User: What is the target, and where does the binder sit?

Model: It is an OmpR/PhoB-type domain-containing protein from Mesorhizobium sp. NBSH29, possibly just one domain. The site combines exposed strand edges with neighboring helices.

User: Here are the sequences.

Target: MALTYVSTLKQFLPLLERDPLSIGVCWSSNRLSALEQCHITRARLDNLLFMLLPISAGHKAVVDLLTAGSDDVQTDDTDPRELAARLAALAARRRDYVSSKFSFCGCSFDAVAGTVMSPSAFTRLTKYESSVLSLLIGHRGNLVAKRAILDGVYQGRDEPDIKIIDVFVCKLRKKLFDVTGGRDVVETVWGRGYRFVPTGFEPKFSHIRKGD

Starting 67-residue minibinder: GTVEVTVNGRRVRVPKSKARVYRKAQALADAMAESGGEEDYEIIILLLNFDEEDIEIFFEVIDEARR

In silico complex, binder last:
């Protein structure tokens, strides 16, 4: 489904919802209908929306559509090469942005901003803490050895003692514990390394879980 | 290789990898012409996993049809 079109609104929203990285290009002769589509889509979805209008729609239509949440608005006499360039640029930026954001335990982690947010709490991670968390998330809950974490964070430049990873994990755990309201999402695998647990767990050091 | 497609009444040889985009653009151009080429249209194009050339081809075919 690399490129397709539909002729009805009923077909549009389910397709966008299925593929969050998909871009909707709404080509409408009627600015009021385009504006309604933008409102309906934005009530439920944050897919990229690109509006094409006749040049006769005027500047007010452009302002109204941008204000309603369209990501770009162009007239249908725009050069096809310019349209292609604008759409490609939006798609590339959205892919980079989405790949840097993660959700877990009711929290939202923004790897670029270095922030973790929940409905009731916010914390800021250092560059190294954010890098460690991103690397563990990227391994999808698999065990990551401390050497692999060190290599991923420092990329072979001025590597410190491997014990620094334990320090970063300790600080990361404390910040995530505060934001998640008492959950731990980084599990120590004794003698091996660390892994990400997206559902979270209670940090109990005096217990060994059996059969769970 | 190349395949032959019809683009706005002309037969054109195009790369096999682009034949689908040409056919989709032509289908939309034809649908717009059947509606009388009028002002009451609403066309929604979904883009996923596209390259820039695909988009350029798509809109060039339609732009030519509307001239």
């Amino acid at each position: 489904m690399a490129l397709t079109y539909v002729s009805t609104l009923k077909q549009f929203l389910p397709l966008l919802e299925r593929d969050p990285l998909s871009i909707g290009v709404c080509w409408s002769s009627n600015r009021l209908s385009a504006l309604e589509q933008c409102h309906i889509t934005r009530a439920r979805l944050d897919n990229l929306l690109f509006m094409l209008l006749p040049i006769s729609a005027g500047h007010k239509a452009v302002v109204d559509l941008l204000t309603a949440g369209s990501d770009d608005v162009q007239t249908d006499d725009t050069d096809p090469r310019e349209l292609a360039a604008r759409l490609a640029a939006l798609a590339a930026r959205r892919r980079d942005y989405v790949s840097s954001k993660f959700s877990f335990c009711g929290c939202s982690f923004d790897a670029v901003a270095g922030t973790v947010m929940s409905p009731s709490a916010f914390t800021r991670l250092t560059k190294y803490e954010s890098s460690v968390l991103s690397l563990l998330i990227g391994h999808r809950g698999n065990l990551v050895a401390k050497r692999a974490i060190l290599d991923g964070v420092y990329q072979g430049r001025d590597e410190p003692d491997i014990k620094i990873i334990d320090v970063f994990v300790c600080k990361l755990r404390k910040k995530l514990f505060d934001v998640t309201g008492g959950r731990d999402v980084v599990e120590t695998v004794w003698g091996r390394g660390y892994r990400f647990v997206p559902t979270g767990f209670e940090p109990k050091f005096s217990h060994i879980r059996k059969g769970d | 290789g190349t395949v032959e497609v019809t683009v706005n009444g002309r037969r054109v040889r195009v790369p096999k990898s682009k034949a689908r985009v040409y056919r989709k653009a032509q289908a939309l151009a034809d649908a717009m012409a059947e509606s009388g080429g009028e002002e009451d249209y609403e066309i929604i194009i979904l883009l996923l996993n596209f390259d820039e050339e695909d988009i350029e081809i798509f809109f060039e075919v339609i732009d030519e049809a509307r001239r």

How are substitutions judged?

Model: Each step is compared with the reference, the best design so far. All structures and effects come from computational predictions, not measurements.

User: What does L47Q do to the binder?

Model: Loop residue L47 contacts target L3, V25 and L87 and pairs its backbone with I23. The calculation strongly disfavors glutamine. No reliable binding arrangement emerges, probably because a polar amide suits this hydrophobic patch poorly.

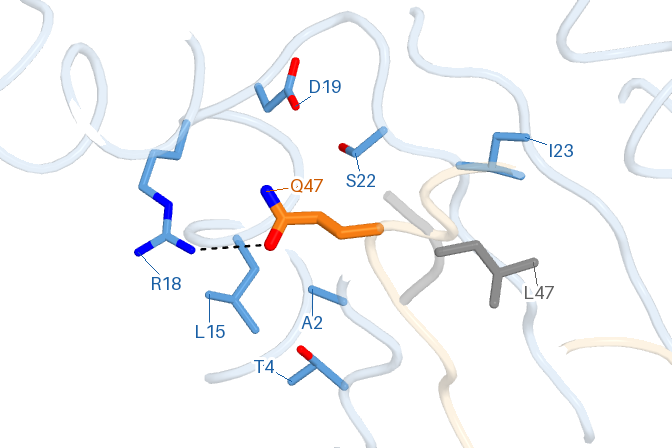
L47Q near target A2, T4, S22 and I23, with the old side chain gray, the new one orange and target residues blue. Only one of the repeated predictions is pictured each time, with dashes for its possible hydrogen bonds; the text goes by what most predictions agree on, which may be fewer bonds.

User: And E56K?

Model: E56, in binder helix 2, lies against target R81. Lysine is predicted to weaken binding. The binder docks differently, and K56 has no lasting contact. Losing an attraction to R81 may contribute.

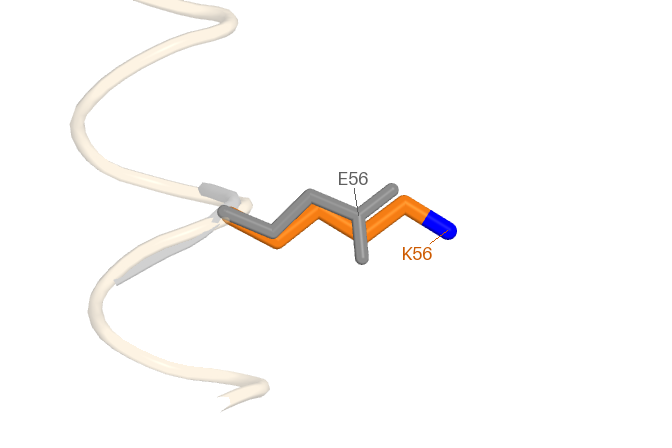
E56K, with the old binder overlaid on the new pose and no target residue close enough to draw.

User: What about K24M?

Model: K24, in binder helix 1, touches target L3 and hydrogen-bonds to its backbone. The predicted effect is neutral. In a different pose, M24 meets target W27, L52 and D76, perhaps replacing what is lost.

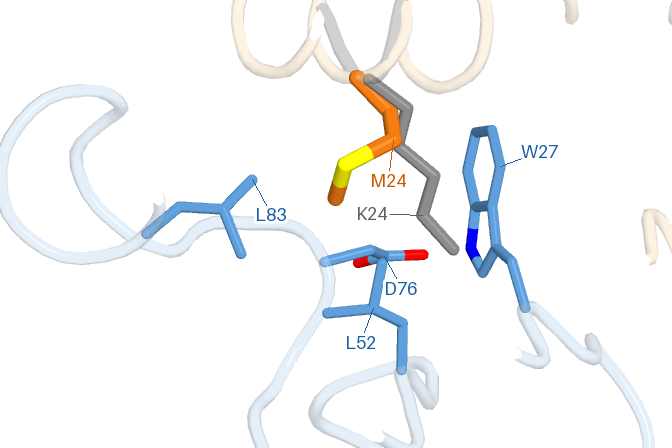
K24M near target W27, L52 and D76, with the old binder overlaid on the new pose.

User: How does E60L fare?

Model: E60, in helix 2, rests on target P80. Leucine is computed to be favorable, so this design becomes the reference. L60 touches the same proline, whose nonpolar ring may prefer a hydrocarbon neighbor.

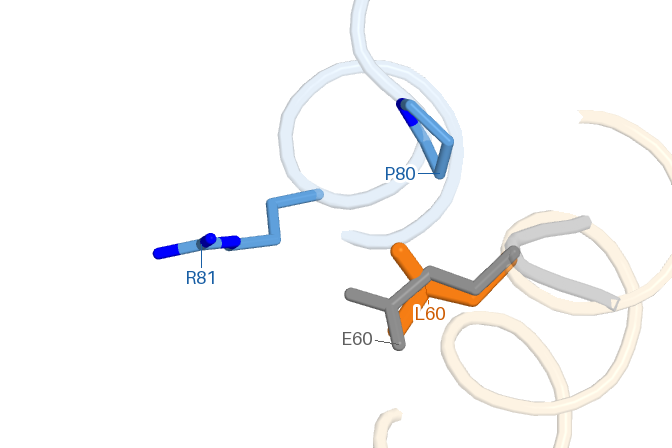
E60L beside target P80 and R81.

User: What happens with I43V/I45N?

Model: In this reference, both isoleucines of the binder's interface strand make only light contact: I43 with target V6, V25 and W27, and I45 with residues including L3, I23 and V25. The pair is expected to hurt. V43 now meets target S33 and Q37, while N45 touches F12 and hydrogen-bonds to Q37 and the V6 backbone. The strand apparently sits less well, though neither substitution is isolated.

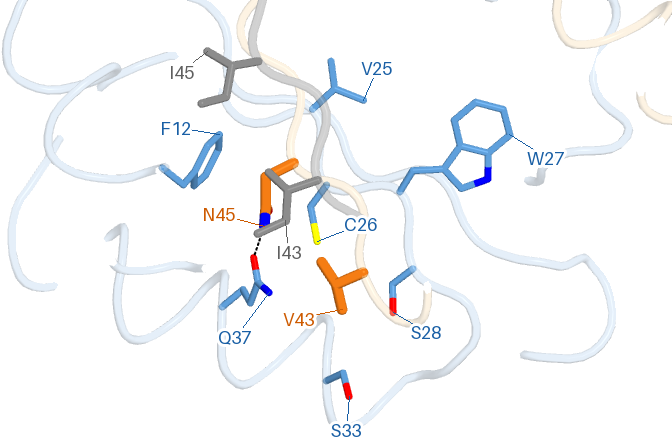
I43V/I45N near target F12, S33 and Q37, with the old binder overlaid on the new pose.

User: And D63R?

Model: D63, in helix 2, touches target P80. The calculation shows little change. R63 keeps that contact, leans on target D77 and hydrogen-bonds to the backbone of D76, D77 and T78. These bonds may merely replace bonds to water.

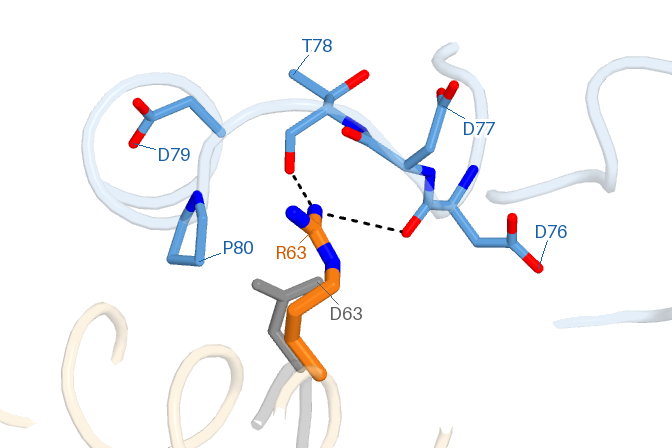
D63R beside target D76, D77, T78 and P80.

User: What does F58T do?

Model: F58, also in helix 2, sits against target L3. The predicted effect is strongly negative. The pose changes, and T58 has no consistent partner. Small, polar threonine probably cannot replace the ring's packing and may destabilize the helix.

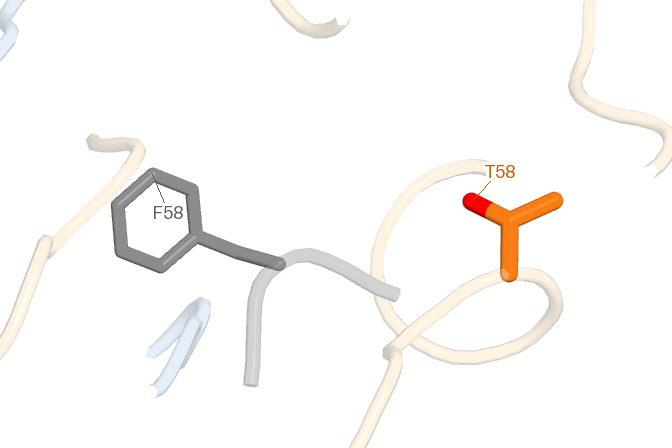
F58T, with the old binder overlaid on the new pose and no target residue within drawing range.

User: How about D40P?

Model: D40, in the loop before the strand, grazes target S29 and N30. Predicted binding is about the same. P40 rests on S29, and binder I44 and F50 gain contacts with target L9 and A91. The loop seems to tolerate proline without benefiting.

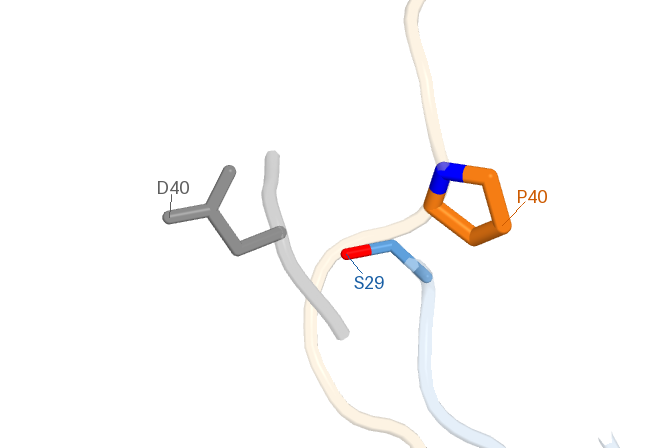
D40P beside target S29.

User: What about E42F/L60E?

Model: Strand residue E42 only brushes target V6, C26, W27 and S28, while L60 touches P80. The calculation strongly favors the pair, making this the reference. F42 pairs its backbone with target V6 and nestles among V6, S7, T8, L9, F12, C26 and Q37, a partly hydrophobic pocket that plausibly suits a ring better than a charge. E60 still touches P80.

The pose shifts too. Relative to the start, the strand slides by two residues, so binder I44 pairs with target T4 instead of V6. Since L60E restores the original residue, E42F alone accounts for the large predicted gain over the start.

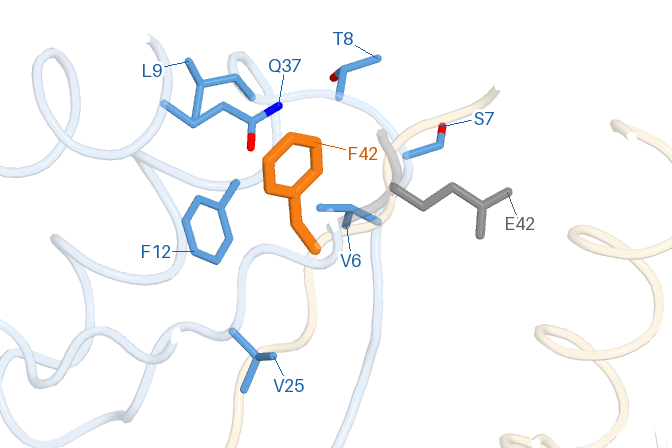
E42F among target V6, L9, F12 and Q37, with the old binder overlaid on the new pose.

User: And F42M/E52V?

Model: F42 occupies that pocket, and E52, in helix 2, touches target A84 and A88. Together they are computed to be neutral. M42 keeps the backbone pairing and most pocket contacts, while V52 reaches only A84. Methionine appears to substitute adequately for the ring.

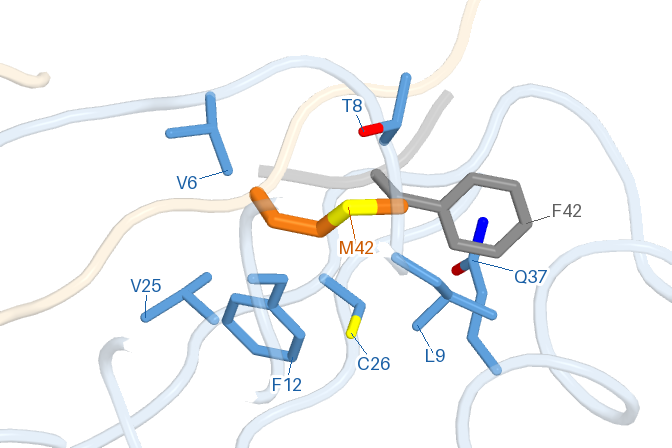
F42M among target V6, L9, F12 and C26.

User: How does E38P/F59Y fare?

Model: Loop residue E38 skims target S29, and F59, in helix 2, contacts W27, P80, L83 and L87. The combination is computed to be unfavorable. P38 touches target S7, Y59 trades L87 for L52, and binder D40 loses S28. Either a hydroxyl in hydrophobic surroundings or a stiffened loop could be responsible.

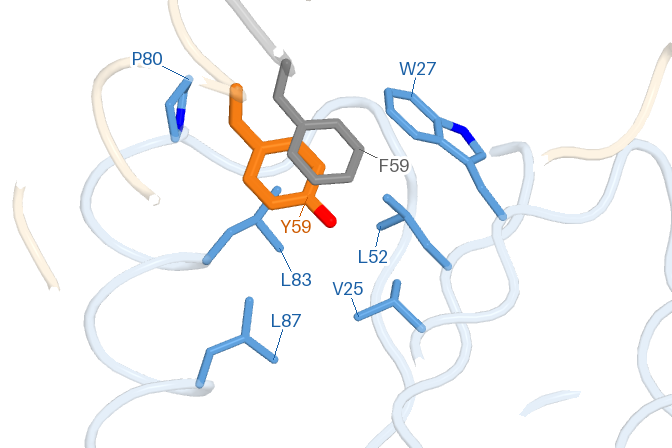
F59Y among target W27, L52, P80 and L83.

User: What does A31N do?

Model: A31, in helix 1, lightly touches target Y5. Little change is predicted. N31 hydrogen-bonds to Y5, but binder Y41 loses target S7, possibly offsetting any gain.

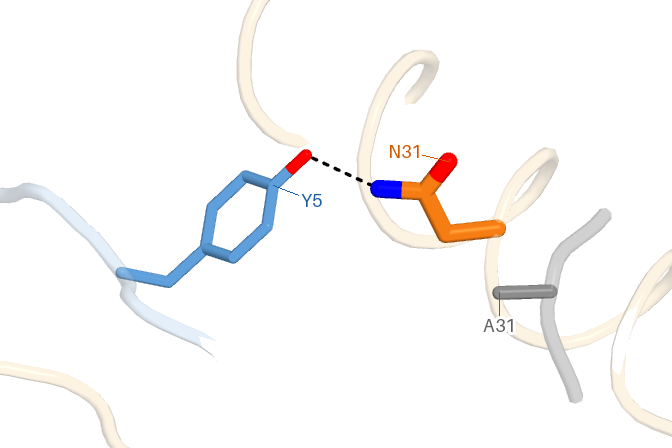
A31N beside target Y5.

User: What about E56K on this reference?

Model: E56 again lies against target R81. This time the predicted effect is neutral. K56 keeps the contact, so opposite charges are not essential here. The earlier penalty may reflect a pose that was easier to dislodge without F42.

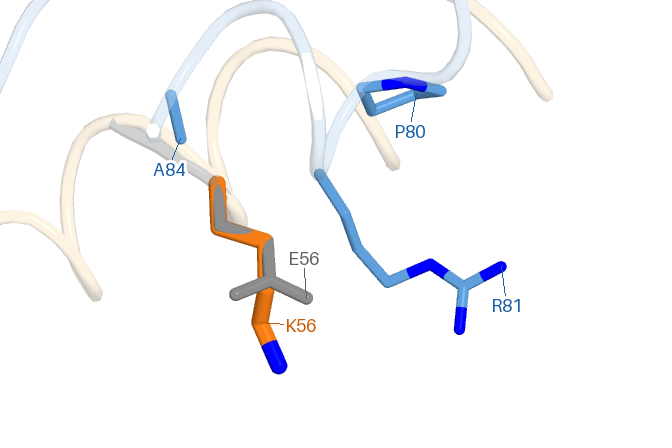
E56K near target P80, R81 and A84.

User: And R20F?

Model: R20, in helix 1, touches target M1. The calculation has no real preference. F20 also touches M1, and binder K24 gains a hydrogen bond to target T4. This contact with the chain's end probably depends little on side-chain type.

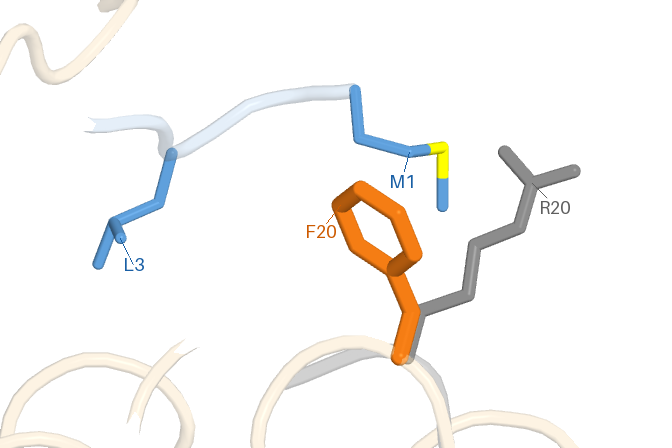
R20F near target M1 and L3.

User: What happens with L28W/E52M?

Model: L28, in helix 1, contacts target Y5, and E52 contacts A84 and A88. The pair is predicted to weaken binding. W28 adds target W27 and M52 adds A85, while binder Y41 loses S7. The contacts do not clearly explain the decline, and neither substitution can be singled out.

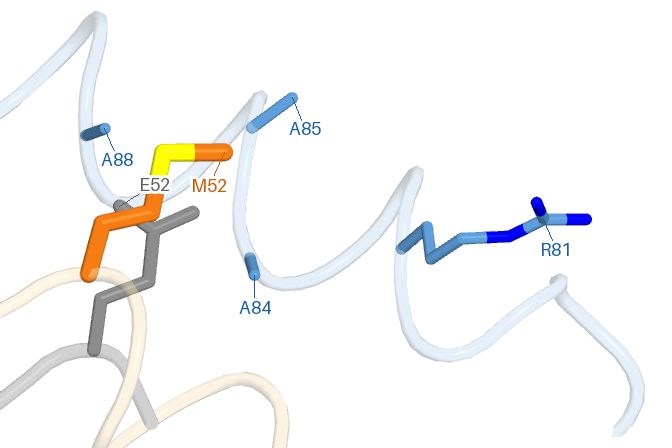
E52M near target A84, A85 and A88.

User: How does F42M fare alone?

Model: F42 sits in the pocket around target L9, F12 and C26. Methionine is expected neither to help nor to hurt. It retains those contacts and the V6 backbone pairing, though its packing against V6 and Q37 lapses. Hydrophobic bulk seems to matter more than aromaticity.

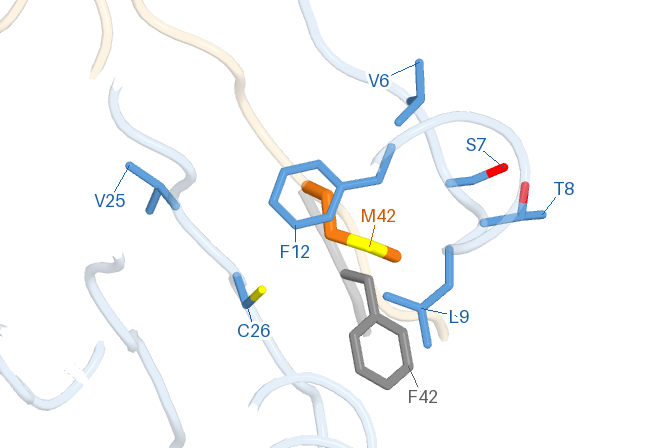
F42M beside target S7, L9, F12 and C26.

User: What about I43E/I44V?

Model: I43 contacts target L3 and V25, and I44 contacts T4, F12, L15 and L16. Their backbones pair with V25 and T4, respectively. The predicted effect is large and negative. E43 keeps its pairing but its side chain moves to target W27, while V44 loses T4 entirely. A charge on a hydrophobic face and a lost strand bond could both contribute.

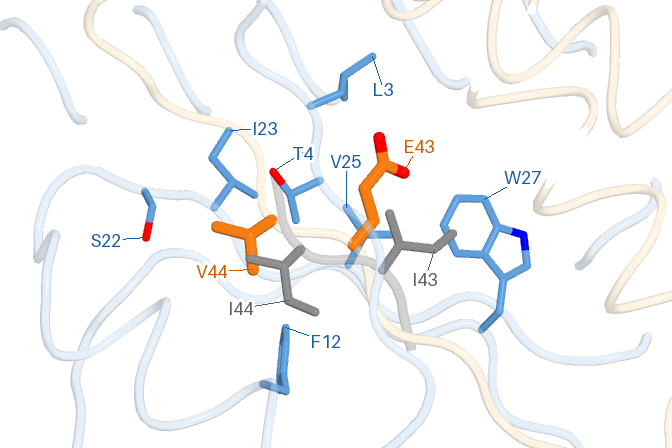
I43E/I44V near target L3, T4, F12, V25 and W27.

User: And I43M/L46M?

Model: I43 rests on target L3 and V25, while loop residue L46 touches A2 and D19. The calculation disfavors the pair. Both backbone pairings survive and M43 adds target W27, but M46 loses D19 and binder L47 loses I23. Flexible methionines may brace this segment less well than branched side chains.

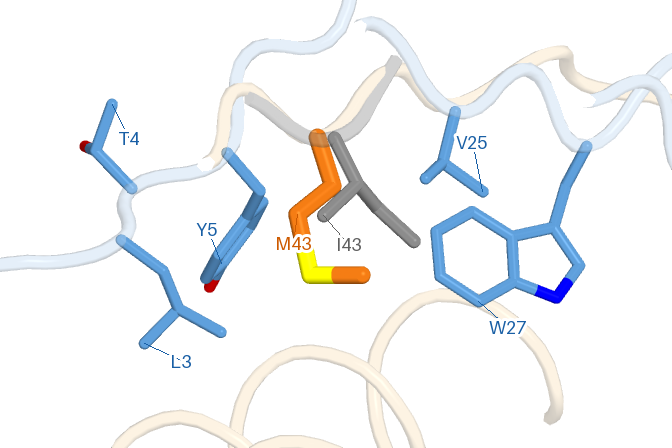
I43M near target L3, V25 and W27.

User: Which design is best overall?

Model: The E42F/L60E design, which differs from the start only by E42F. It has a confidently modelled interface and is predicted to bind far better.

Final sequence: GTVEVTVNGRRVRVPKSKARVYRKAQALADAMAESGGEEDYFIIILLLNFDEEDIEIFFEVIDEARR

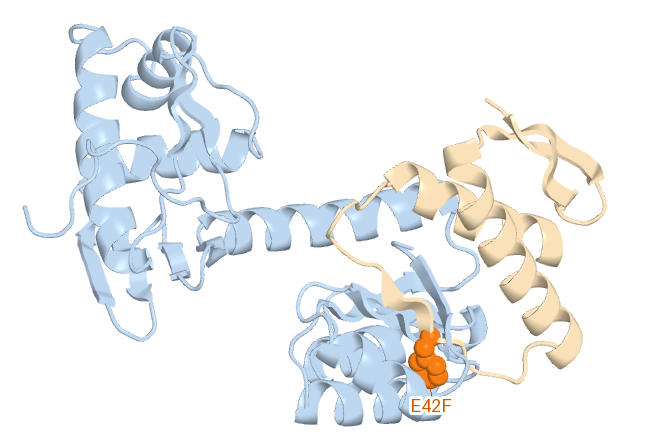
The final complex, with the target pale blue, the binder pale orange and the changed side chain as orange spheres.

User: What does this target want from a binder?

Model: The predictions favor a hydrophobic strand whose backbone pairs with both target edges, along A2, T4 and V6 and along I23, V25 and W27. The clearest preference is for phenylalanine or methionine at binder position 42, facing target L9, F12 and C26. They also favor keeping branched hydrophobic residues at 43 through 47, F58 against target L3, and probably F59 against W27 and L83, although the evidence for 43 through 46 and for 59 comes from paired substitutions.

Binder positions 20, 24, 31, 40 and 63 tolerate the alternatives tried, as does 56 once F42 is present, and extra hydrogen bonds at the rim bring no computed gain. The main things to avoid are polar or charged side chains in the hydrophobic strand segment and a small polar residue at 58.